Reading a minibinder interface through its swaps

The target was a phosphorylated carbohydrates phosphatase from Virgibacillus, or possibly one domain of it. The binding site centred on a short helix and the loop after it.

Target sequence: MNQLKLMIFDMDGLLFDTERIAFQALKKAMKNAGYNLTLDIYRKIIGAGNQEDEKILKSVYGEKFSFNLIVEDYLYESEKVLKNDGLKIMKGVPELLNMLDERKIKKCVASSSSLETIDRYLTMTNLKARFDFYMSGDEVTRGKPHPDIFLEACKRANVTPELAMVLEDSPNGLRAAYQAGINCIVVPDLVEPDEEMYIKTYRVVDSLVEVCDLLTAQESV

Starting minibinder, 91 residues: SDEGLSPEEREEREENQRRIEELMALAYEAYELLLEAVEDGDAAAVKAEFEAANHYLYQATQAGMPWEDNEEAQAIMKEAIELRQEFKESQ

The predicted pose of the binder on its target:
Amino acid sequence: MNQLKLMIFDMDGLLFDTERIAFQALKKAMKNAGYNLTLDIYRKIIGAGNQEDEKILKSVYGEKFSFNLIVEDYLYESEKVLKNDGLKIMKGVPELLNMLDERKIKKCVASSSSLETIDRYLTMTNLKARFDFYMSGDEVTRGKPHPDIFLEACKRANVTPELAMVLEDSPNGLRAAYQAGINCIVVPDLVEPDEEMYIKTYRVVDSLVEVCDLLTAQESV
Amino acid sequence: SDEGLSPEEREEREENQRRIEELMALAYEAYELLLEAVEDGDAAAVKAEFEAANHYLYQATQAGMPWEDNEEAQAIMKEAIELRQEFKESQ
């Protein structure tokens, strides 16, 4: 921690409460198509990837299920939820960004979302200027759980993986950091850590407030 | 196993293996202390010893321990998770 030069932030479920928005929108879009999405089923597809998501849903709802039939409703419902409820910043984000600024630690966003979505969410929340740069999964050959996005973030920051830290909420994000040789702090959102997650993570914390506490404890020594 | 390694590469592998063995022993010790903390009802010690067990196992993976092939590491972490959960439910 006291040699840290780069903090790499995931976006969804880590900076912003976007898993709630995604669940609400998908549940409504699926209901319109005649399917009942439960939170338990949604938890199974979080971080599984688009191909695995459809396989899981077909195993539950039948082979006729297809994302193609619901995608327009999903996008419409997503916008409606975002417009009505706004975008919530997760606990500890402003405090951690302030602490990183004080310590002159570089900060970036590395997200599987499109660059347009990342830019939009950072702009909506007035956080865009707080980051040195941000990256989309669309900018690398292989998405999470492959390490590509985190290795590219280190390269852009001119920081070796050993001097970086990833903040993630997802199993695939953790696996990507682990494969990159980058320490990862997991902040669980909807998925509870199992033994694989614990063994591959530097620390599991309840919120980014605890990341602030870790940085303070390193300074005290 | 060691075929094709330089002398320097062999020494590094041996040092990593010794480091892994030390970390596994520390993880097991932390697990035993976790058991004691749970029996004592000491919530602060439960938190500290759980984090220690996790930390030592994580460092072992960083030294090259293959998680998938180490049944002892898997068992330590799984049992630690279960103990902490049982403790939380008893509070």
């Amino acid at each position: 921690m006291n040699q840290l030069k780069l903090m790499i932030f995931d976006m969804d479920g880590l900076l912003f409460d976007t898993e709630r928005i995604a669940f609400q929108a998908l549940k409504k879009a699926m209901k319109n198509a005649g399917y009942n999405l439960t939170l338990d089923i949604y938890r199974k597809i979080i971080g599984a990837g688009n191909q695995e998501d459809e396989k899981i849903l077909k195993s539950v709802y039948g082979e006729k299920f297809s994302f193609n039939l619901i995608v327009e409703d999903y996008l419409y419902e997503s916008e409606k939820v975002l417009k009505n409820d706004g975008l919530k910043i997760m606990k500890g984000v402003p405090e951690l960004l302030n602490m990183l600024d004080e310590r002159k630690i570089k900060k970036c966003v590395a997200s599987s979302s499109s660059l347009e979505t990342i830019d939009r969410y950072l702009t909506m929340t007035n956080l865009k200027a707080r980051f040195d740069f941000y990256m989309s999964g669309d900018e690398v050959t292989r998405g999470k759980p492959h390490p590509d996005i985190f290795l590219e973030a280190c390269k852009r920051a001119n920081v070796t993986p050993e001097l970086a830290m990833v903040l993630e909420d997802s199993p695939n994000g953790l696996r990507a950091a682990y494969q990159a040789g980058i320490n990862c702090i997991v902040v669980p959102d909807l998925v509870e850590p199992d033994e694989e997650m614990y063994i591959k993570t530097y620390r599991v914390v309840d919120s980014l407030v605890e990341v602030c506490d870790l940085l303070t404890a390193q300074e005290s020594v | 196993s060691d075929e094709g390694l330089s002398p320097e590469e062999r020494e590094e592998r041996e040092e990593n293996q010794r480091r892994i063995e030390e970390l596994m022993a520390l993880a097991y010790e932390a697990y035993e202390l976790l058991l004691e903390a749970v029996e004592d009802g000491d919530a602060a010690a439960v938190k500290a010893e759980f984090e220690a067990a996790n930390h030592y196992l994580y460092q072992a993976t960083q030294a090259g321990m293959p998680w998938e092939d180490n049944e002892e590491a898997q068992a330590i972490m799984k049992e630690a998770i279960e103990l902490r959960q049982e403790f939380k439910e008893s509070q």

All structures and binding outcomes here came from a model, and none was measured.

At the start, the binder's helix 2 set F50 and N54 against target Y198, L57 against target I199, and Y58 across target K200, T201 and Y202. Helix 3 met target D194, E195, Y198 and I199 through M77, I81 and R84, with W67 reaching in from the connecting loop. Every swap below was in the binder, and each step was compared with the parent, meaning the best design up to that point.

For binding to the target, the first step, E51D with Y58H and R84P, was predicted to be very harmful. In the parent, E51 grazed target R203, Y58 hydrogen bonded to target N183, and R84 hydrogen bonded to target Y198. The variant could not be placed reliably, so there were no new contacts to read. Proline lacks the backbone NH that a helix uses, making R84P a reasonable suspect, though any of the three could have contributed.

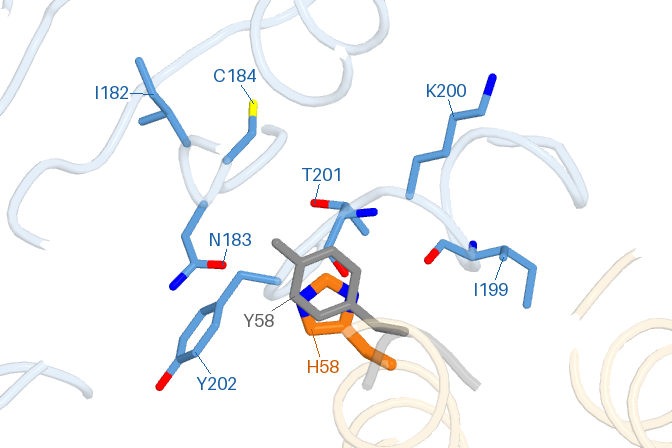
Y58H near target N183, K200, T201 and Y202, with the old side chain in gray, the new one in orange and target residues in blue. Each close-up shows one of several predicted models, with close polar atoms joined by dashes; only those that persist from model to model count as bonds in the text.

In this model, T61R with R84Y appeared to leave the binder worse at binding the target. On helix 2, R61 turned threonine's faint contacts into a hydrogen bond to target Y178 and packing against target I199. Y84, however, only brushed target Y198, and binder N54 lost its bond to that residue's backbone. The looser hold on Y198 may have outweighed the gains.

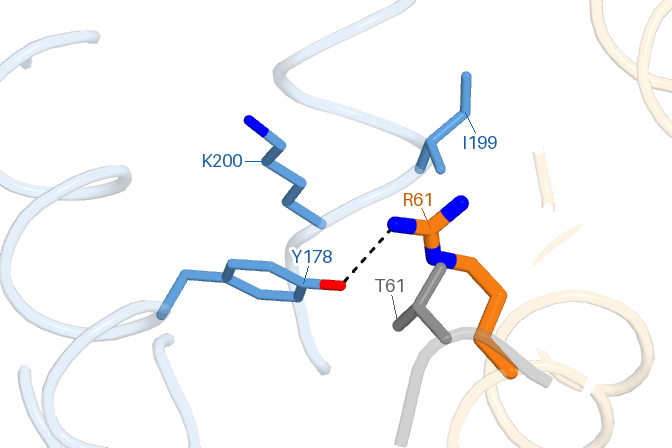
T61R beside target Y178, I199 and K200.

For the variant with K47F, E51D and M65L, predicted affinity declined sharply. On helix 2, D51 formed a salt bridge with target R203, while F47 lost lysine's marginal contact with target E210. Loop position 65 had no consistent contact before or after. These contacts did not explain the drop, and a new salt bridge was evidently no guarantee of a better design.

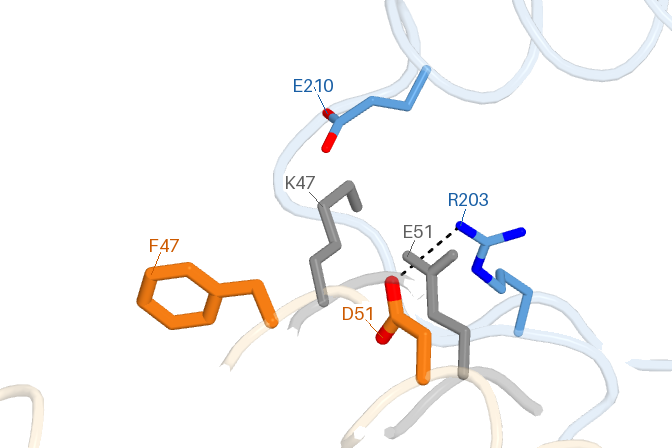
E51D and K47F with target R203 and E210.

Here Y58N, W67K and R84W together greatly lowered predicted binding. The step replaced a ring lying along the target loop, a tryptophan covering target E195, E196 and I199, and an arginine bonded to target Y198. No dependable bound arrangement emerged, so the damage could not be divided among them.

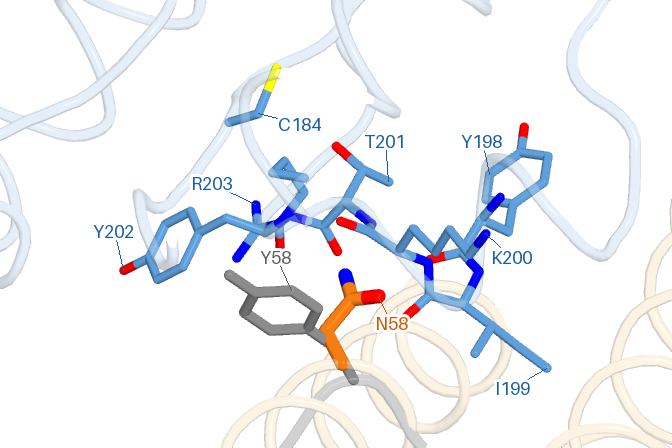
Y58N laid onto the parent's pose, near target C184 and Y198 through R203.

Versus the parent, F50W with W67K was expected to bind far worse. W50 rested on target Y198 as phenylalanine had, but K67 kept none of the loop tryptophan's contacts, even with the target's glutamates. Either the extra bulk at 50 or the lysine at 67 might have been responsible.

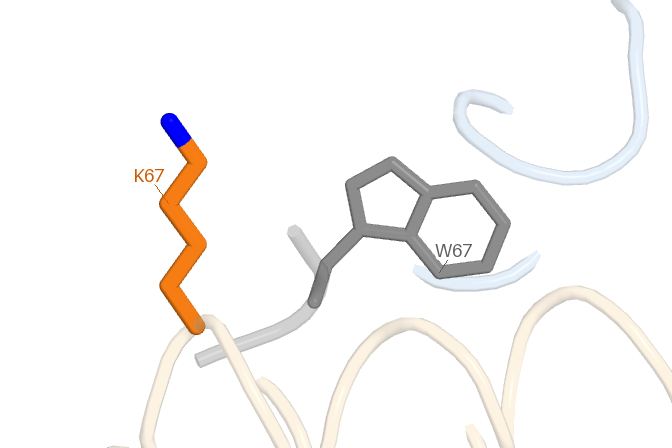
W67K with the parent laid onto the new pose and no target residue near enough to draw.

For binding to the target, N54Q with Q74R was predicted to be beneficial, and this became the parent. N54 had hydrogen bonded to the backbone of target Y198. Glutamine, longer by one methylene, kept that bond and also reached the backbone of target T201. On helix 3, R74 made light contact with target E195 and I199, where Q74 had made nothing lasting. The added backbone bond offered a plausible reason, but neither swap was tried alone.

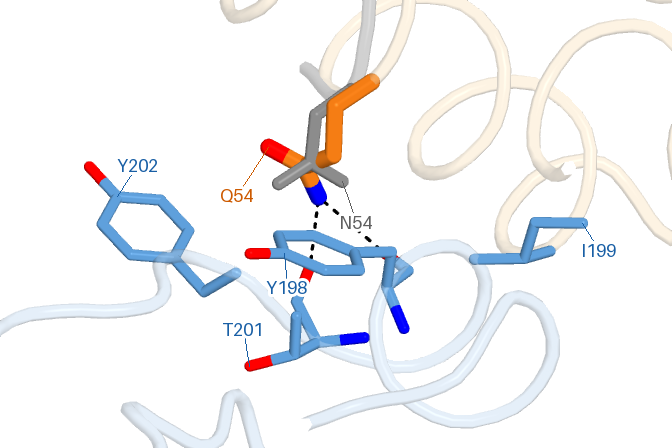
N54Q with target Y198, I199, T201 and Y202.

In this model, L57V with Y58F seemed to leave the binder no better or worse at binding, so the parent stayed. V57 still leaned on target I199. F58, lacking the hydroxyl, lost the bond to target N183 but still lay across target K200, T201 and Y202. This suggested that the ring mattered more than its hydrogen bond.

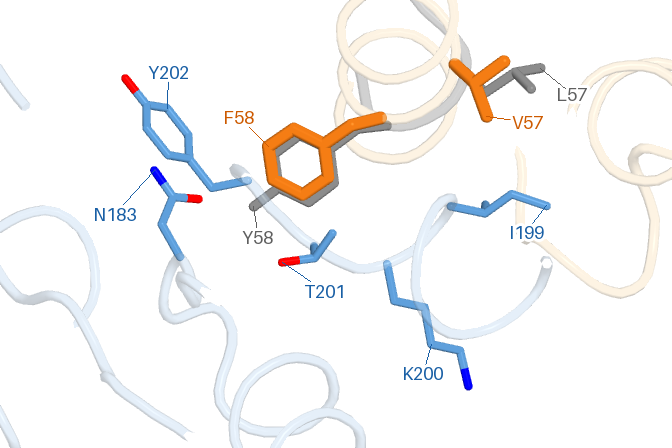
Y58F and L57V with target N183 and I199 through Y202.

For the Y58L and R74Y variant, computed affinity fell steeply. L58 touched the same three target residues as phenylalanine had, and Y74 settled against target E195, while binder I81 lost target D194. A branched leucine may have been a poor substitute for a flat ring, or removing a positive charge beside an acidic patch may have been costly.

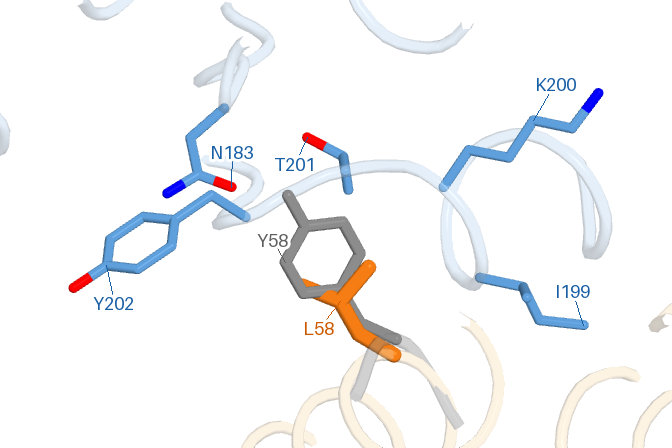
Y58L near target N183, K200, T201 and Y202.

Here Q54H with Y58M lowered modelled binding. H54 preserved the backbone bonds to target Y198 and T201, but M58 kept only target T201 out of the tyrosine's partners. Binder L57 also came off target I199. The smaller footprint at 58 looked the likelier cause, although the histidine could not be cleared.

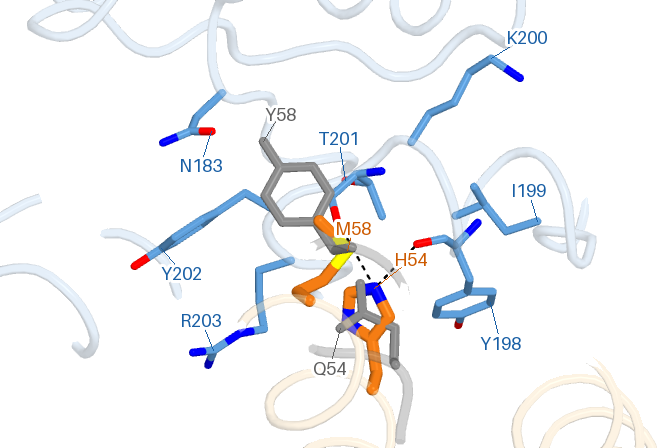
Q54H and Y58M with target N183 and Y198 through R203.

Against the parent, F50L with L57Y was predicted to bind much worse. L50 still met target Y198, whereas Y57 hardly reached target I199, on which leucine had rested. Helix 3 loosened too, losing the R84 bond to target Y198 and some packing on target D194 and E195. Resizing two helix 2 side chains may have changed how both helices sat.

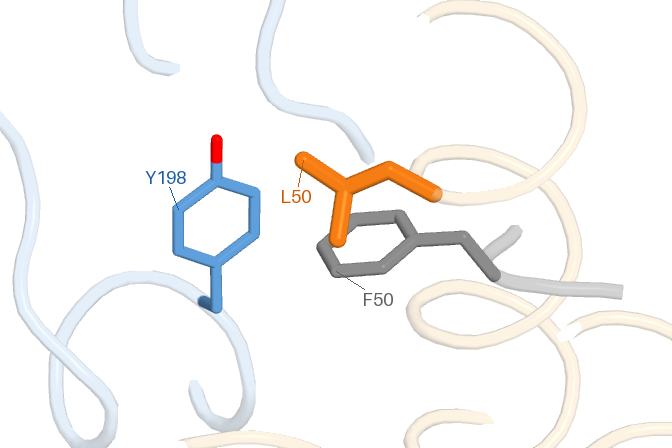
F50L beside target Y198.

For binding to the target, K78R with I81K was harmful in the prediction. Both residues at 78 only skimmed target E195. K81 stayed on target Y198 and bonded to the backbone of target P193, but gave up isoleucine's packing on target D194 and E195. Despite those acidic neighbours, this helix 3 position seemed better served by a hydrophobic side chain.

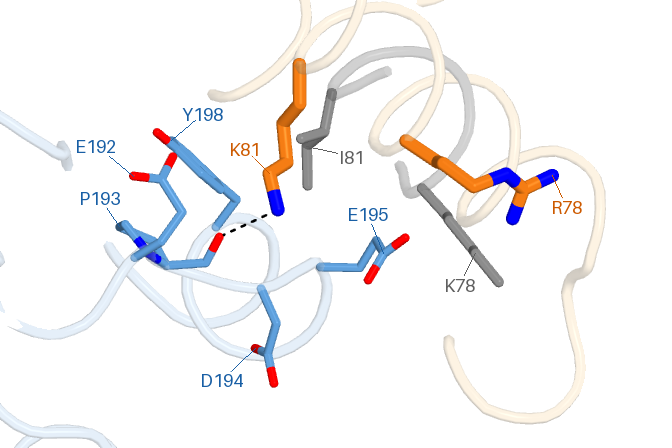
I81K and K78R with target E192 through E195 and Y198.

In this model, F50W, H55Y and W67R appeared to make the binder far worse at binding the target. W50 remained on target Y198, but binder R84 lost its bond to that tyrosine. Position 55 had no stable contact either way, and R67 shed the tryptophan's contacts, which in this parent were target E196, I199 and K200. Both steps containing F50W also put a positive charge at 67, so the two explanations stayed entangled.

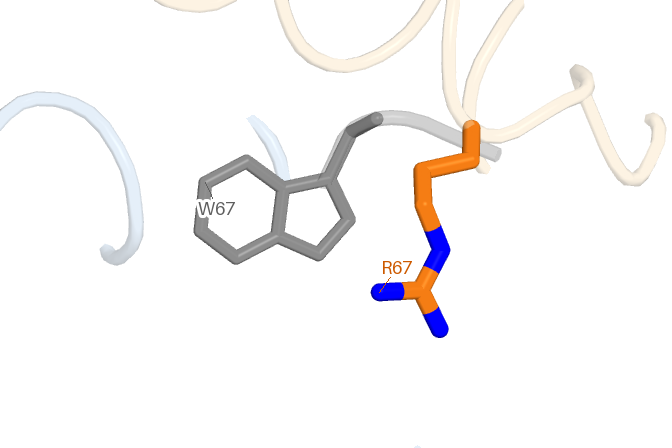
W67R with the parent laid onto the new pose and no target residue within drawing range.

For the Q54T and T61S variant, expected affinity declined. T54 still touched target Y198 but made neither of glutamine's backbone bonds, probably because it was too short. S61 sat against target I199 as threonine had. The lost bonds pointed toward position 54, though binder L57 and W67 also lost some packing.

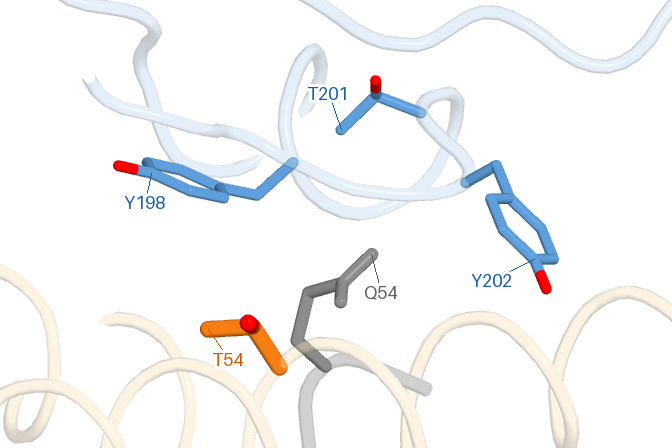
Q54T with target Y198, T201 and Y202.

Here T61S, W67Q and E72D raised predicted binding, and all three were carried forward. S61 traded threonine's packing on target I199 for a hydrogen bond to its backbone and a contact with target Y178. Q67 had no lasting target contact, nor did either residue at 72, while binder R74 closed onto target E195 and I199. The loop tryptophan was therefore dispensable in this setting. Since T61S had also appeared in a losing step, any benefit from it seemed to depend on the accompanying swaps.

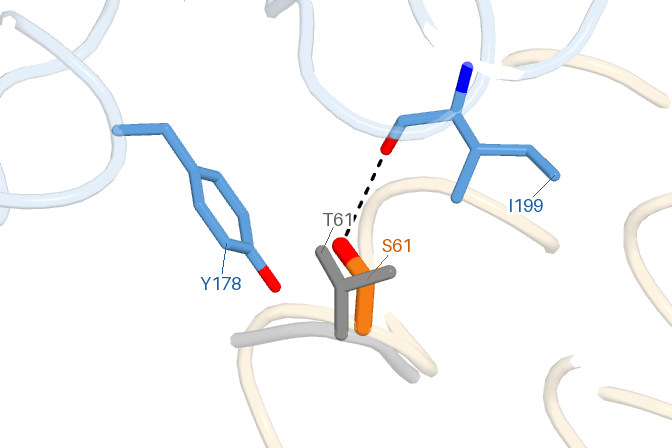
T61S beside target Y178 and I199.

Versus this parent, F50Y, R74Y and M77F together were computed to bind far worse. F50 had lain on target Y198, R74 on target E195 and I199, and M77 on all three. The variant had no trustworthy placement to compare. Rigid rings replacing two flexible helix 3 side chains might have crowded the centre of the interface.

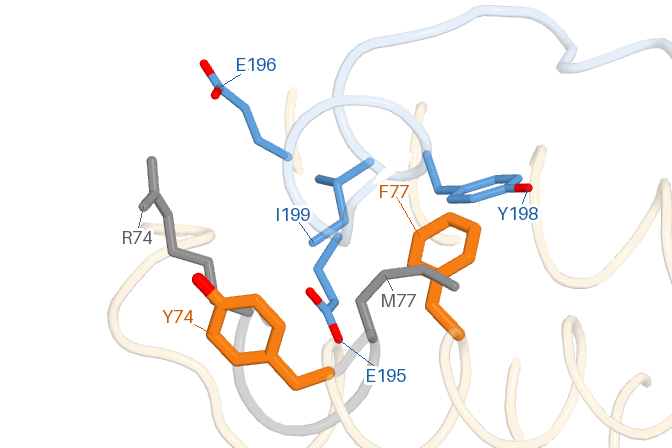
M77F and R74Y with target E195, E196, Y198 and I199.

For binding to the target, A73L with E86Q was modelled as beneficial, and both were kept. On helix 3, alanine had scarcely reached target I199, and the larger leucine packed against it. The binder's loop also engaged, with M65 on target Y178, N70 on target I199, and E68 hydrogen bonded to target Q179. Position 86 had no regular target contact before or after, so better hydrophobic filling at 73 was the more natural inference.

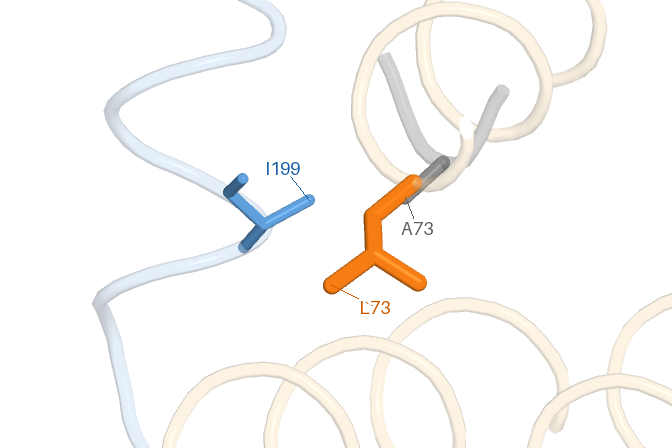
A73L beside target I199.

That design was the best overall, carrying N54Q, T61S, W67Q, E72D, A73L, Q74R and E86Q. It was predicted to bind far better than the start, with a confidently modelled interface.

Final sequence: SDEGLSPEEREEREENQRRIEELMALAYEAYELLLEAVEDGDAAAVKAEFEAAQHYLYQASQAGMPQEDNEDLRAIMKEAIELRQQFKESQ

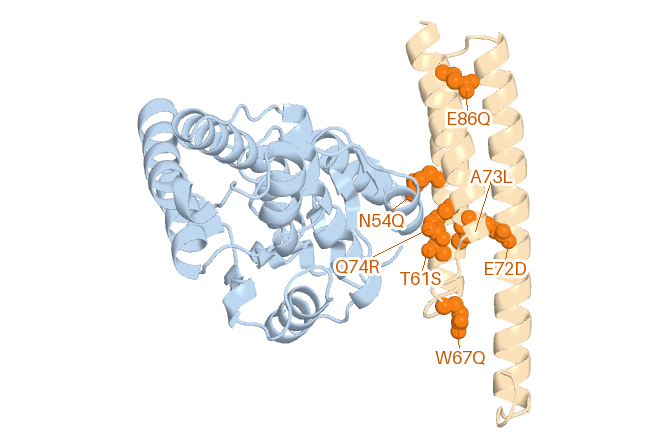
The whole final complex, with the target in pale blue, the binder in pale orange and side chains that differ from the start as orange spheres.

The predictions favored a binder that enclosed target Y198 and I199 with well-fitted hydrophobic side chains: F50 and I81 on the tyrosine, L73 on the isoleucine, and flexible M77 on both. Around that core they favored hydrogen bond donors of the right length, with Q54 reaching the backbone of target Y198 and T201, S61 bonding to target Y178 and the I199 backbone, and R84 bonding to target Y198. Binder position 58 did best with tyrosine or phenylalanine along target K200 to Y202, and position 74 with arginine beside target E195 and E196.

What to avoid was less certain, because every swap came with others. The predictions went against designs that replaced F50 or R84, shortened 54 to threonine, removed the six-membered ring at 58, placed aromatic rings at 57, 74 or 77, or put a positive charge at 67 or 81.